Substitutions in an antibody Fv modelled against ThiS

The target is the sulfur carrier protein ThiS from Endozoicomonadaceae: MNILVNNQSVSLDKDTTLTGLLKHLKQPQSSIALAVNQQVISRSLWDTHTIKESDHITLITATAGG

The starting binder is an antibody Fv: VH: QVQLQQSGTELVMPGASVKMSCKASGYTFTSYSMHWVKQRPGQGLEWIGSIFPGYGVISHNEKFKGKATLTVDESSSTAYMQLSSLTSEDSAVYFCSRGGINPYLLEYWGQGTSVTVSS VL: DIVLTQSPAILSVSPGERVSFSCRASQNIDEYLHWYQQRTNESPRLIIKYADELESGIPSRFSGSGSGTDFTLSINSVESEDIADYYCQQSSDDPITFGGGTKLELK

The two are predicted to dock like this:
């Protein structure tokens, strides 16, 4: 399936979760937030949130402690 | 083509504040993080923090909390950094830099803004 | 904070020589180590990402290796345009940090 990540095209396997995307992109899970279609997704849901065809995903700089 | 154009040299008095700009072009401003990095002469690079336009999320180095204030103007695709309570330790070149898909990979850099705090 | 220690502080070489830059992290950072080049009076430029991936547009004489805590940047045949300061940067943990740099100069 094809999606946009920070406005760039990325090709993924079906049933990829948000955690799976981060592994594909070589991203540590710390110090970021994720939005799907302009909605921020709670970190507790990343292991179970399945990405859909044509989703727009944004990796956002964020610190847990500020 | 991605370009980051920073504002010009600043000569300022101790205790004052300065606000510098970084105007972005050639990409979707709200899709990437914007970082600020400090470089003193003969000293390495120090990350100040970042702002993600559109979401308004700010991440910063604890060392610069209270010193640096990061903002954006989406309509002009411009990021700003204000430095407050200036001392001689704030004399440096300050760069803006755009993150990539990995938001902590600093892929594009502005030309730098030189700040000199008079004694 | 993760401390990155670069050595040596200065490398002096002749054109055509192979040179290596060292970066050591104070804790495991896996492959989340990146290299930047900064020529005199210029901005830094990303040259290597994720320890060993060459950035687009960077000459193939540059390479990177390492993982965990020990990382190396290499230039297999130095050219005059490679004269610059080189910095490593980690993206494993907040805040992101840079090494102190290594200056490459010609003999």
């Amino acid at each position: 399936m094809n999606i946009l990540v920070n406005n760039q095209s990325v090709s993924l396997d079906k049933d990829t979760t948000l955690t799976g995307l981060l592994k594909h992109l070589k991203q540590p899970q710390s110090s970021i937030a994720l939005a799907v279609n302009q909605q921020v997704i709670s970190r507790s849901l990343w292991d179970t949130h399945t990405i859909k065809e044509s989703d727009h995903i944004t990796l956002i700089t964020a610190t847990a402690g500020g | 083509q991605v370009q980051l154009q920073q504002s010009g040299t600043e000569l300022v008095m101790p205790g004052a504040s300065v606000k510098m700009s970084c105007k972005a072009s050639g990409y979707t401003f709200t899709s990437y993080s914007m970082h600020w990095v400090k470089q003193r002469p003969g000293q390495g690079l120090e990350w100040i923090g970042s702002i993600f336009p559109g979401y308004g999320v700010i991440s910063h180095n604890e060392k610069f909390k209270g010193k640096a204030t990061l903002t954006v103007d989406e309509s002009s695709s411009t990021a700003y950094m204000q430095l407050s309570s200036l001392t001689s330790e704030d004399s440096a070149v300050y760069f803006c830099s755009r993150g990539g898909i990995n938001p902590y990979l600093l892929e594009y850099w502005g030309q730098g803004t030189s700040v000199t705090v008079s004694s | 904070d993760i401390v990155l220690t670069q050595s040596p502080a200065i490398l002096s070489v002749s054109p055509g020589e192979r040179v290596s830059f060292s970066c050591r992290a104070s804790q495991n950072i896996d492959e989340y180590l990146h290299w930047y080049q900064q020529r005199t009076n210029e901005s830094p430029r990303l040259i290597i990402k994720y320890a060993d991936e060459l950035e687009s547009g960077i000459p193939s004489r540059f390479s990177g290796s390492g993982s965990g805590t020990d990382f190396t940047l290499s230039i297999n045949s130095v050219e005059s345009e490679d004269i610059a300061d080189y910095y490593c940067q980690q993206s494993s943990d907040d805040p992101i940090t840079f090494g102190g740099g290594t200056k490459l100069e010609l003999k």

The site spans target strand residues such as V5, Q8 and T58 to T61, the helix residue L25, and loops carrying N6, N7, K26 to S31, and T63. Binder residues are marked HC (heavy chain) or LC (light chain) and numbered sequentially along each chain, not by an antibody scheme. All structures and outcomes here come from computation, not experiment. Each design is compared with the parent sequence, meaning the best so far.

1. HC S50 hydrogen-bonds to target T61, while HC Y104 bonds to the target S31 backbone and lies against S31 and T61. Could you tell me whether HC S50R + HC Y104V improves predicted affinity? No, it drops sharply. The model cannot place the binder reliably, so there are no contacts to interpret. Arginine may crowd T61, or valine may leave a gap.

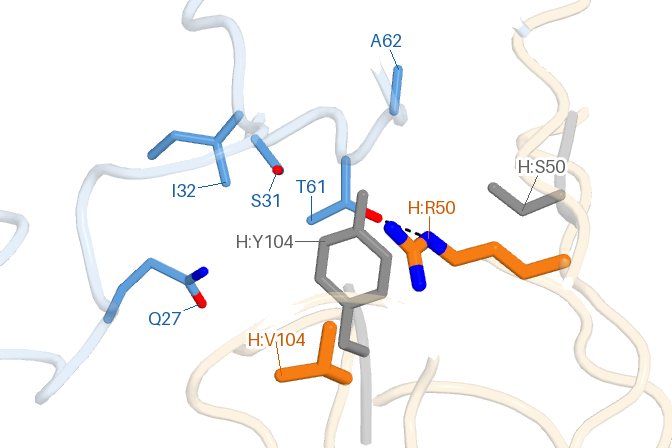
HC S50R + HC Y104V near target S31 and T61, with old side chains gray, new ones orange and target residues blue. The close-ups each come from a single predicted structure, whose polar contacts are dashed; a bond that most other predictions lack is treated as absent in the text.

2. HC N102 only grazes target Q27, and HC Y104 meets target S31 and T61. Is HC N102D + HC Y104L predicted to strengthen or weaken binding? To weaken it. The aspartate gains a hydrogen bond to Q27, but the leucine, though still touching S31 and T61, cannot bond to the S31 backbone. That loss may outweigh the gain.

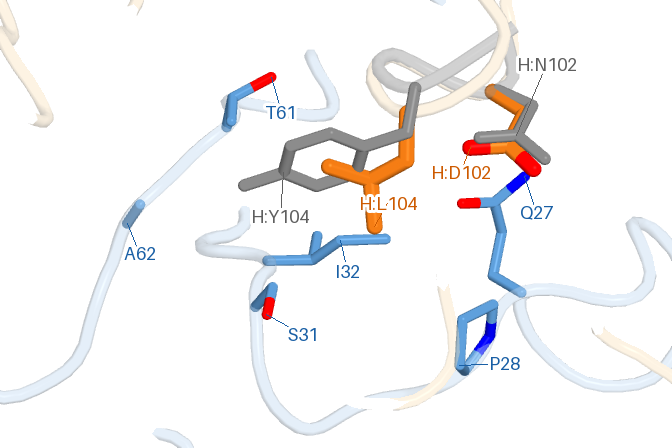
HC N102D + HC Y104L near target Q27, S31 and T61.

3. HC Y32 hydrogen-bonds to target Q8 and the N6 backbone, and HC S33 rests against target T61. Does HC Y32H + HC S33D strengthen modelled binding? Yes, and this becomes the parent sequence. Histidine preserves the tyrosine's contacts, while aspartate bonds to both the side chain and backbone of T61. Those new bonds are a plausible cause, although neither substitution is tested alone.

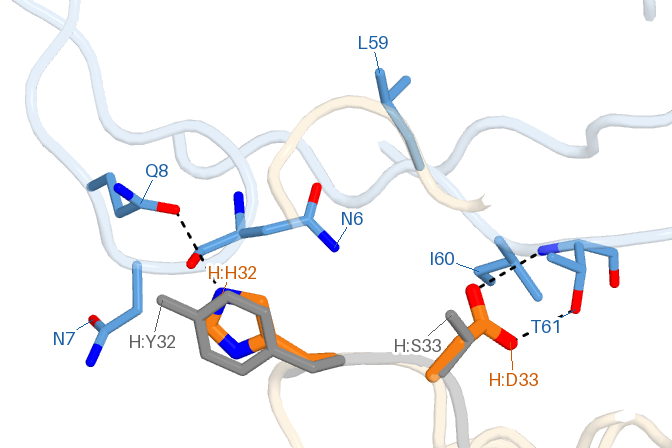
HC Y32H + HC S33D beside target N6, Q8 and T61.

4. HC S50 offers target T61 a hydrogen bond. Does predicted binding survive HC S50D intact? No, it weakens. Aspartate keeps the bond and adds close contact, so the contacts do not explain the decline. A second negative charge near HC D33, which also engages T61, may be unfavorable.

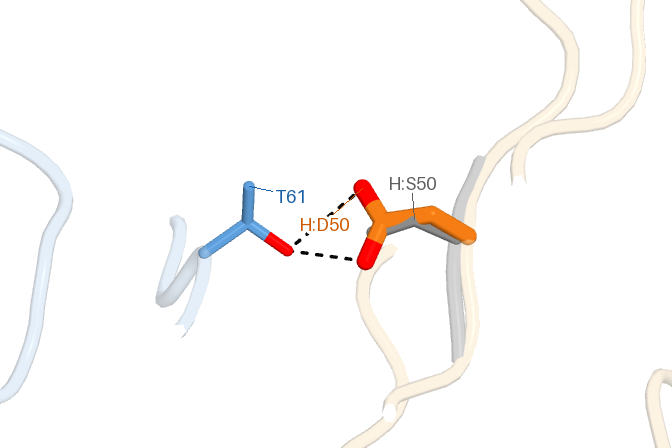
HC S50D next to target T61.

5. HC S59 bonds to the backbone of target T61 and T63, and HC I101 nestles against target V5, Q8 and L25. Does HC S59D + HC I101F hurt predicted binding? Yes, badly. Phenylalanine keeps those neighbors and also reaches target V10. Aspartate still bonds to T63 but gives up the backbone bonds. Losing the serine hydroxyl may be costly, or the ring may be too bulky.

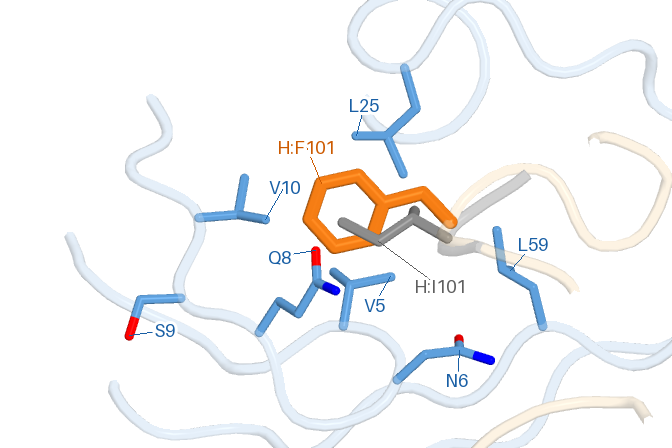
HC I101F among target V5, Q8, V10 and L25.

6. LC D94 hydrogen-bonds to target S31 and the A64 backbone, and touches T63. I'm curious: does LC D94A leave the target more firmly bound in the model? Yes, more firmly, and it is carried forward. Alanine retains only a bond from its own backbone to S31, while LC Y32 regains contact with target K26. Perhaps the aspartate's bonds did not repay the cost of stripping water from its charge.

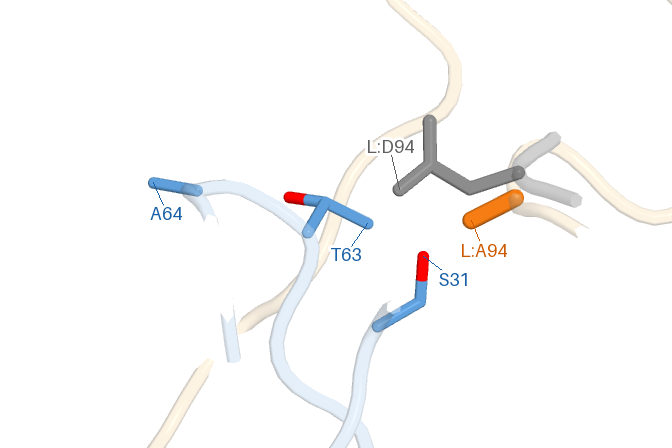
LC D94A near target S31, T63 and A64.

7. HC Y104 bonds to the target S31 backbone and touches I32 and T61. LC Y50 bonds to the target L25 backbone and lies along K26. Would you say HC Y104F + LC Y50E improves computed affinity? No, it falls. Both new residues still touch the target, but both backbone bonds disappear, as does the bond from HC S50 to T61. Glutamate forms no salt bridge with K26, so the lost polar contacts seem to go uncompensated.

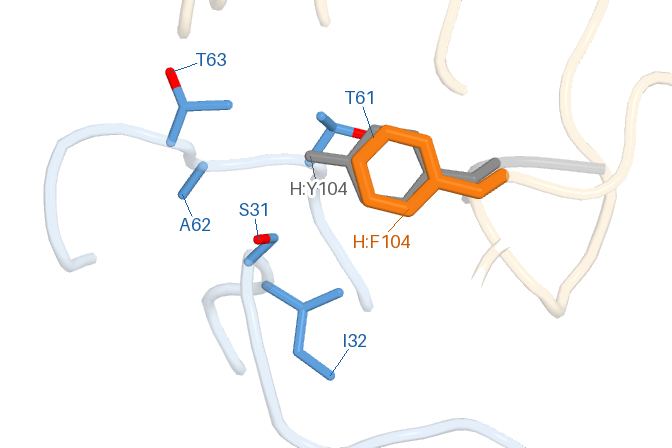
HC Y104F near target S31, I32 and T61.

8. The same tyrosines bond to the target backbone at S31 and L25. Is HC Y104H + LC Y50Q expected to strengthen or weaken binding? To strengthen it, giving a new parent sequence. Histidine keeps the S31 bond, glutamine bonds to the target K26 backbone, and the HC P103 backbone gains a bond to target T61. The HC S50 bond is lost here too, so the contrast with design 7 more likely reflects side chains able to donate hydrogen bonds. The credit cannot be divided between them.

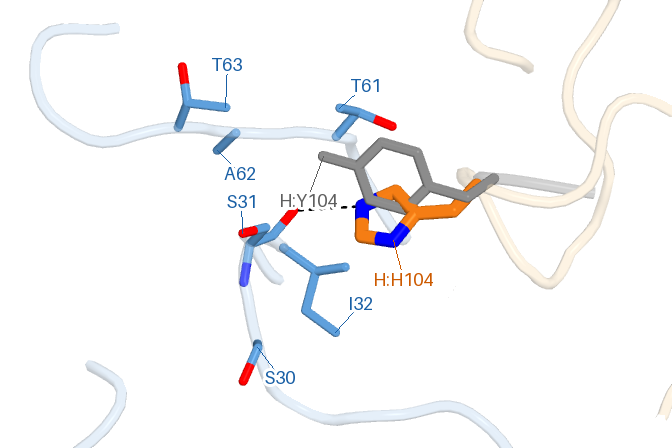
HC Y104H near target S31, I32 and T61.

9. HC D33 bonds to target T61, and LC Y32 spans target K26, Q27 and P28. Does HC D33E + LC Y32K strengthen predicted binding? No, it gets weaker. Glutamate keeps the T61 bonds, but HC T28 and HC S31 lose theirs to target N7 and N6, and lysine no longer touches K26. The longer acid may displace its loop, or the lysine may be repelled by K26.

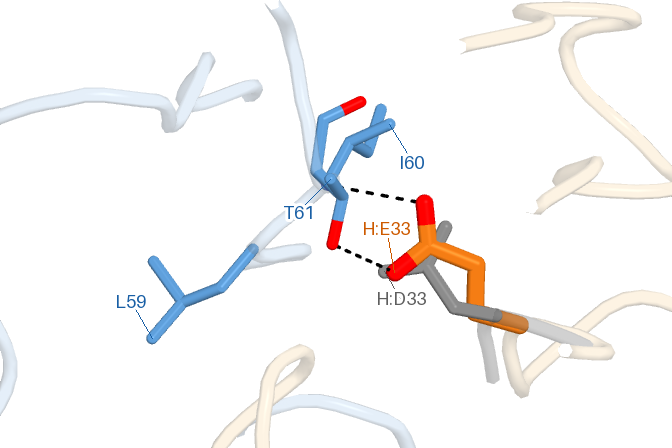
HC D33E beside target I60 and T61.

10. HC F52 covers target T58 and I60, while HC P103 fits against target Q27 and L59 to T61. Does modelled binding survive HC F52V + HC P103T intact? No, it weakens greatly, and no trustworthy complex emerges. Shrinking the aromatic side chain could uncover I60, and removing proline could loosen the loop, but their effects cannot be separated.

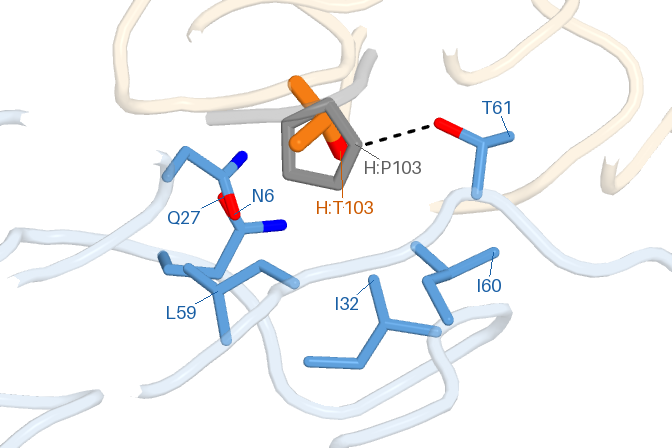
HC P103T near target Q27, L59, I60 and T61.

11. HC S59 bonds to the target backbone at T61 and T63, and the LC A94 backbone bonds to target S31. Does HC S59T + LC A94R hurt expected binding? Yes, severely. Arginine reaches the target A62 backbone, but the S31 bond goes, and threonine makes neither of the serine's bonds despite its hydroxyl. Extra bulk at either position may spoil the fit around T63.

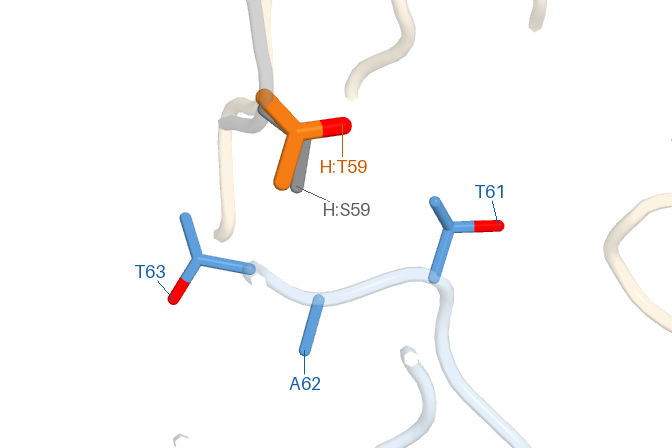
HC S59T beside target T61, A62 and T63.

12. HC Y55 lies across target A35, T58 and I60, and HC N102 touches target Q27. I wonder, does HC Y55L + HC N102T hold the target more firmly in the prediction? No, far less firmly. Threonine contacts target L25 and Q27, but leucine only brushes I60. The lost aromatic coverage is a likely contributor.

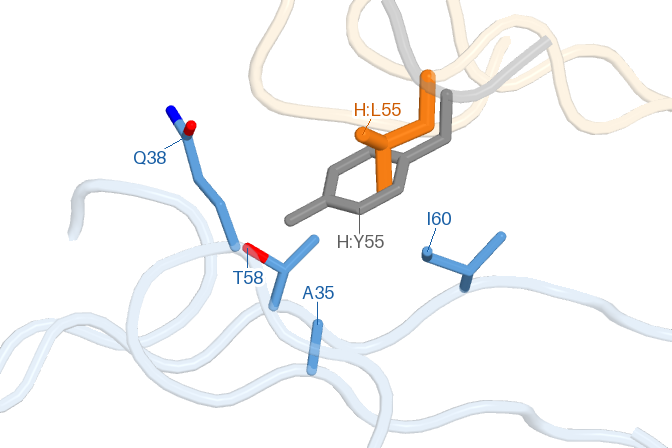
HC Y55L near target A35, T58 and I60.

13. LC Q50 bonds to the target K26 backbone. Could you tell me whether LC Q50H improves predicted affinity? Yes, and it becomes the parent sequence. Histidine keeps that bond and also rests against K26. Nearby, HC N102 gains bonds to target Q27 and the L25 backbone, although HC P103 loses its bond to T61. A polar ring seems to offer both bonding and surface contact here.

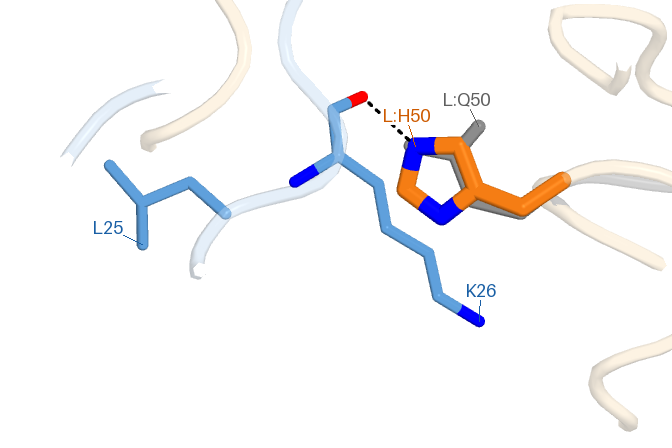
LC Q50H beside target L25 and K26.

14. HC N102 now bonds to target Q27 and the L25 backbone. Is HC N102A predicted to strengthen or weaken binding? To weaken it. Alanine makes neither bond and scarcely reaches Q27, and several bonds elsewhere, to target S30 and T61, also vanish. The asparagine amide probably helps hold its loop against the target.

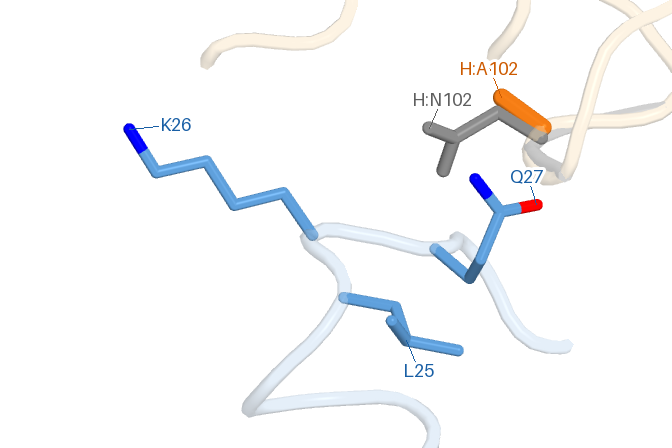
HC N102A near target L25, K26 and Q27.

15. HC Y55 covers target A35, T58 and I60. Does HC Y55T strengthen computed binding? No, it gets weaker. Like leucine in design 12, threonine only skims I60, and bonds to target N6 and Q8 are lost as well. This single substitution suggests that the patch needs the reach and breadth of a ring.

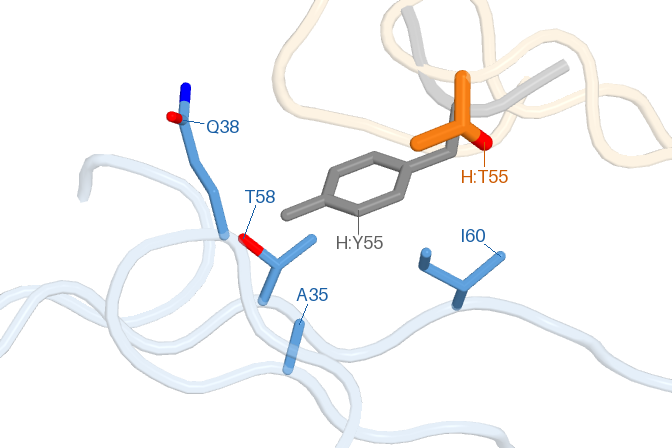
HC Y55T near target A35, T58 and I60.

The best design overall is design 13, which carries HC Y32H + HC S33D + HC Y104H + LC Y50H + LC D94A. It has a confidently modelled interface and is predicted to bind far better than the starting Fv.

Its sequence is: VH: QVQLQQSGTELVMPGASVKMSCKASGYTFTSHDMHWVKQRPGQGLEWIGSIFPGYGVISHNEKFKGKATLTVDESSSTAYMQLSSLTSEDSAVYFCSRGGINPHLLEYWGQGTSVTVSS VL: DIVLTQSPAILSVSPGERVSFSCRASQNIDEYLHWYQQRTNESPRLIIKHADELESGIPSRFSGSGSGTDFTLSINSVESEDIADYYCQQSSDAPITFGGGTKLELK

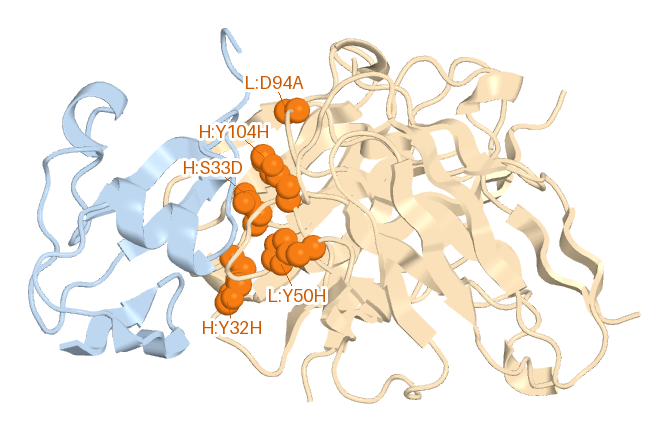
The whole final complex, with the target pale blue, the binder pale orange and side chains that differ from the start as orange spheres.

For this target, the predictions favor aromatic cover over A35, T58 and I60, supplied by HC Y55 and HC F52, and compact polar partners along T61 to T63, supplied by HC D33 and HC S59. The target backbone at L25, K26 and S31 appears to want hydrogen-bond donors: asparagine at HC 102 and histidine at LC 50 and HC 104. HC I101, HC P103, HC H32 and LC Y32 complete the favored interface, and at LC 94 alanine is preferred to aspartate.

The predictions disfavor an acid at HC 50, a smaller side chain at HC 55 and removal of the HC 102 amide. Less certainly, because the evidence comes from paired substitutions, they argue against replacing HC S59, putting arginine at LC 94 or making HC 104 nonpolar.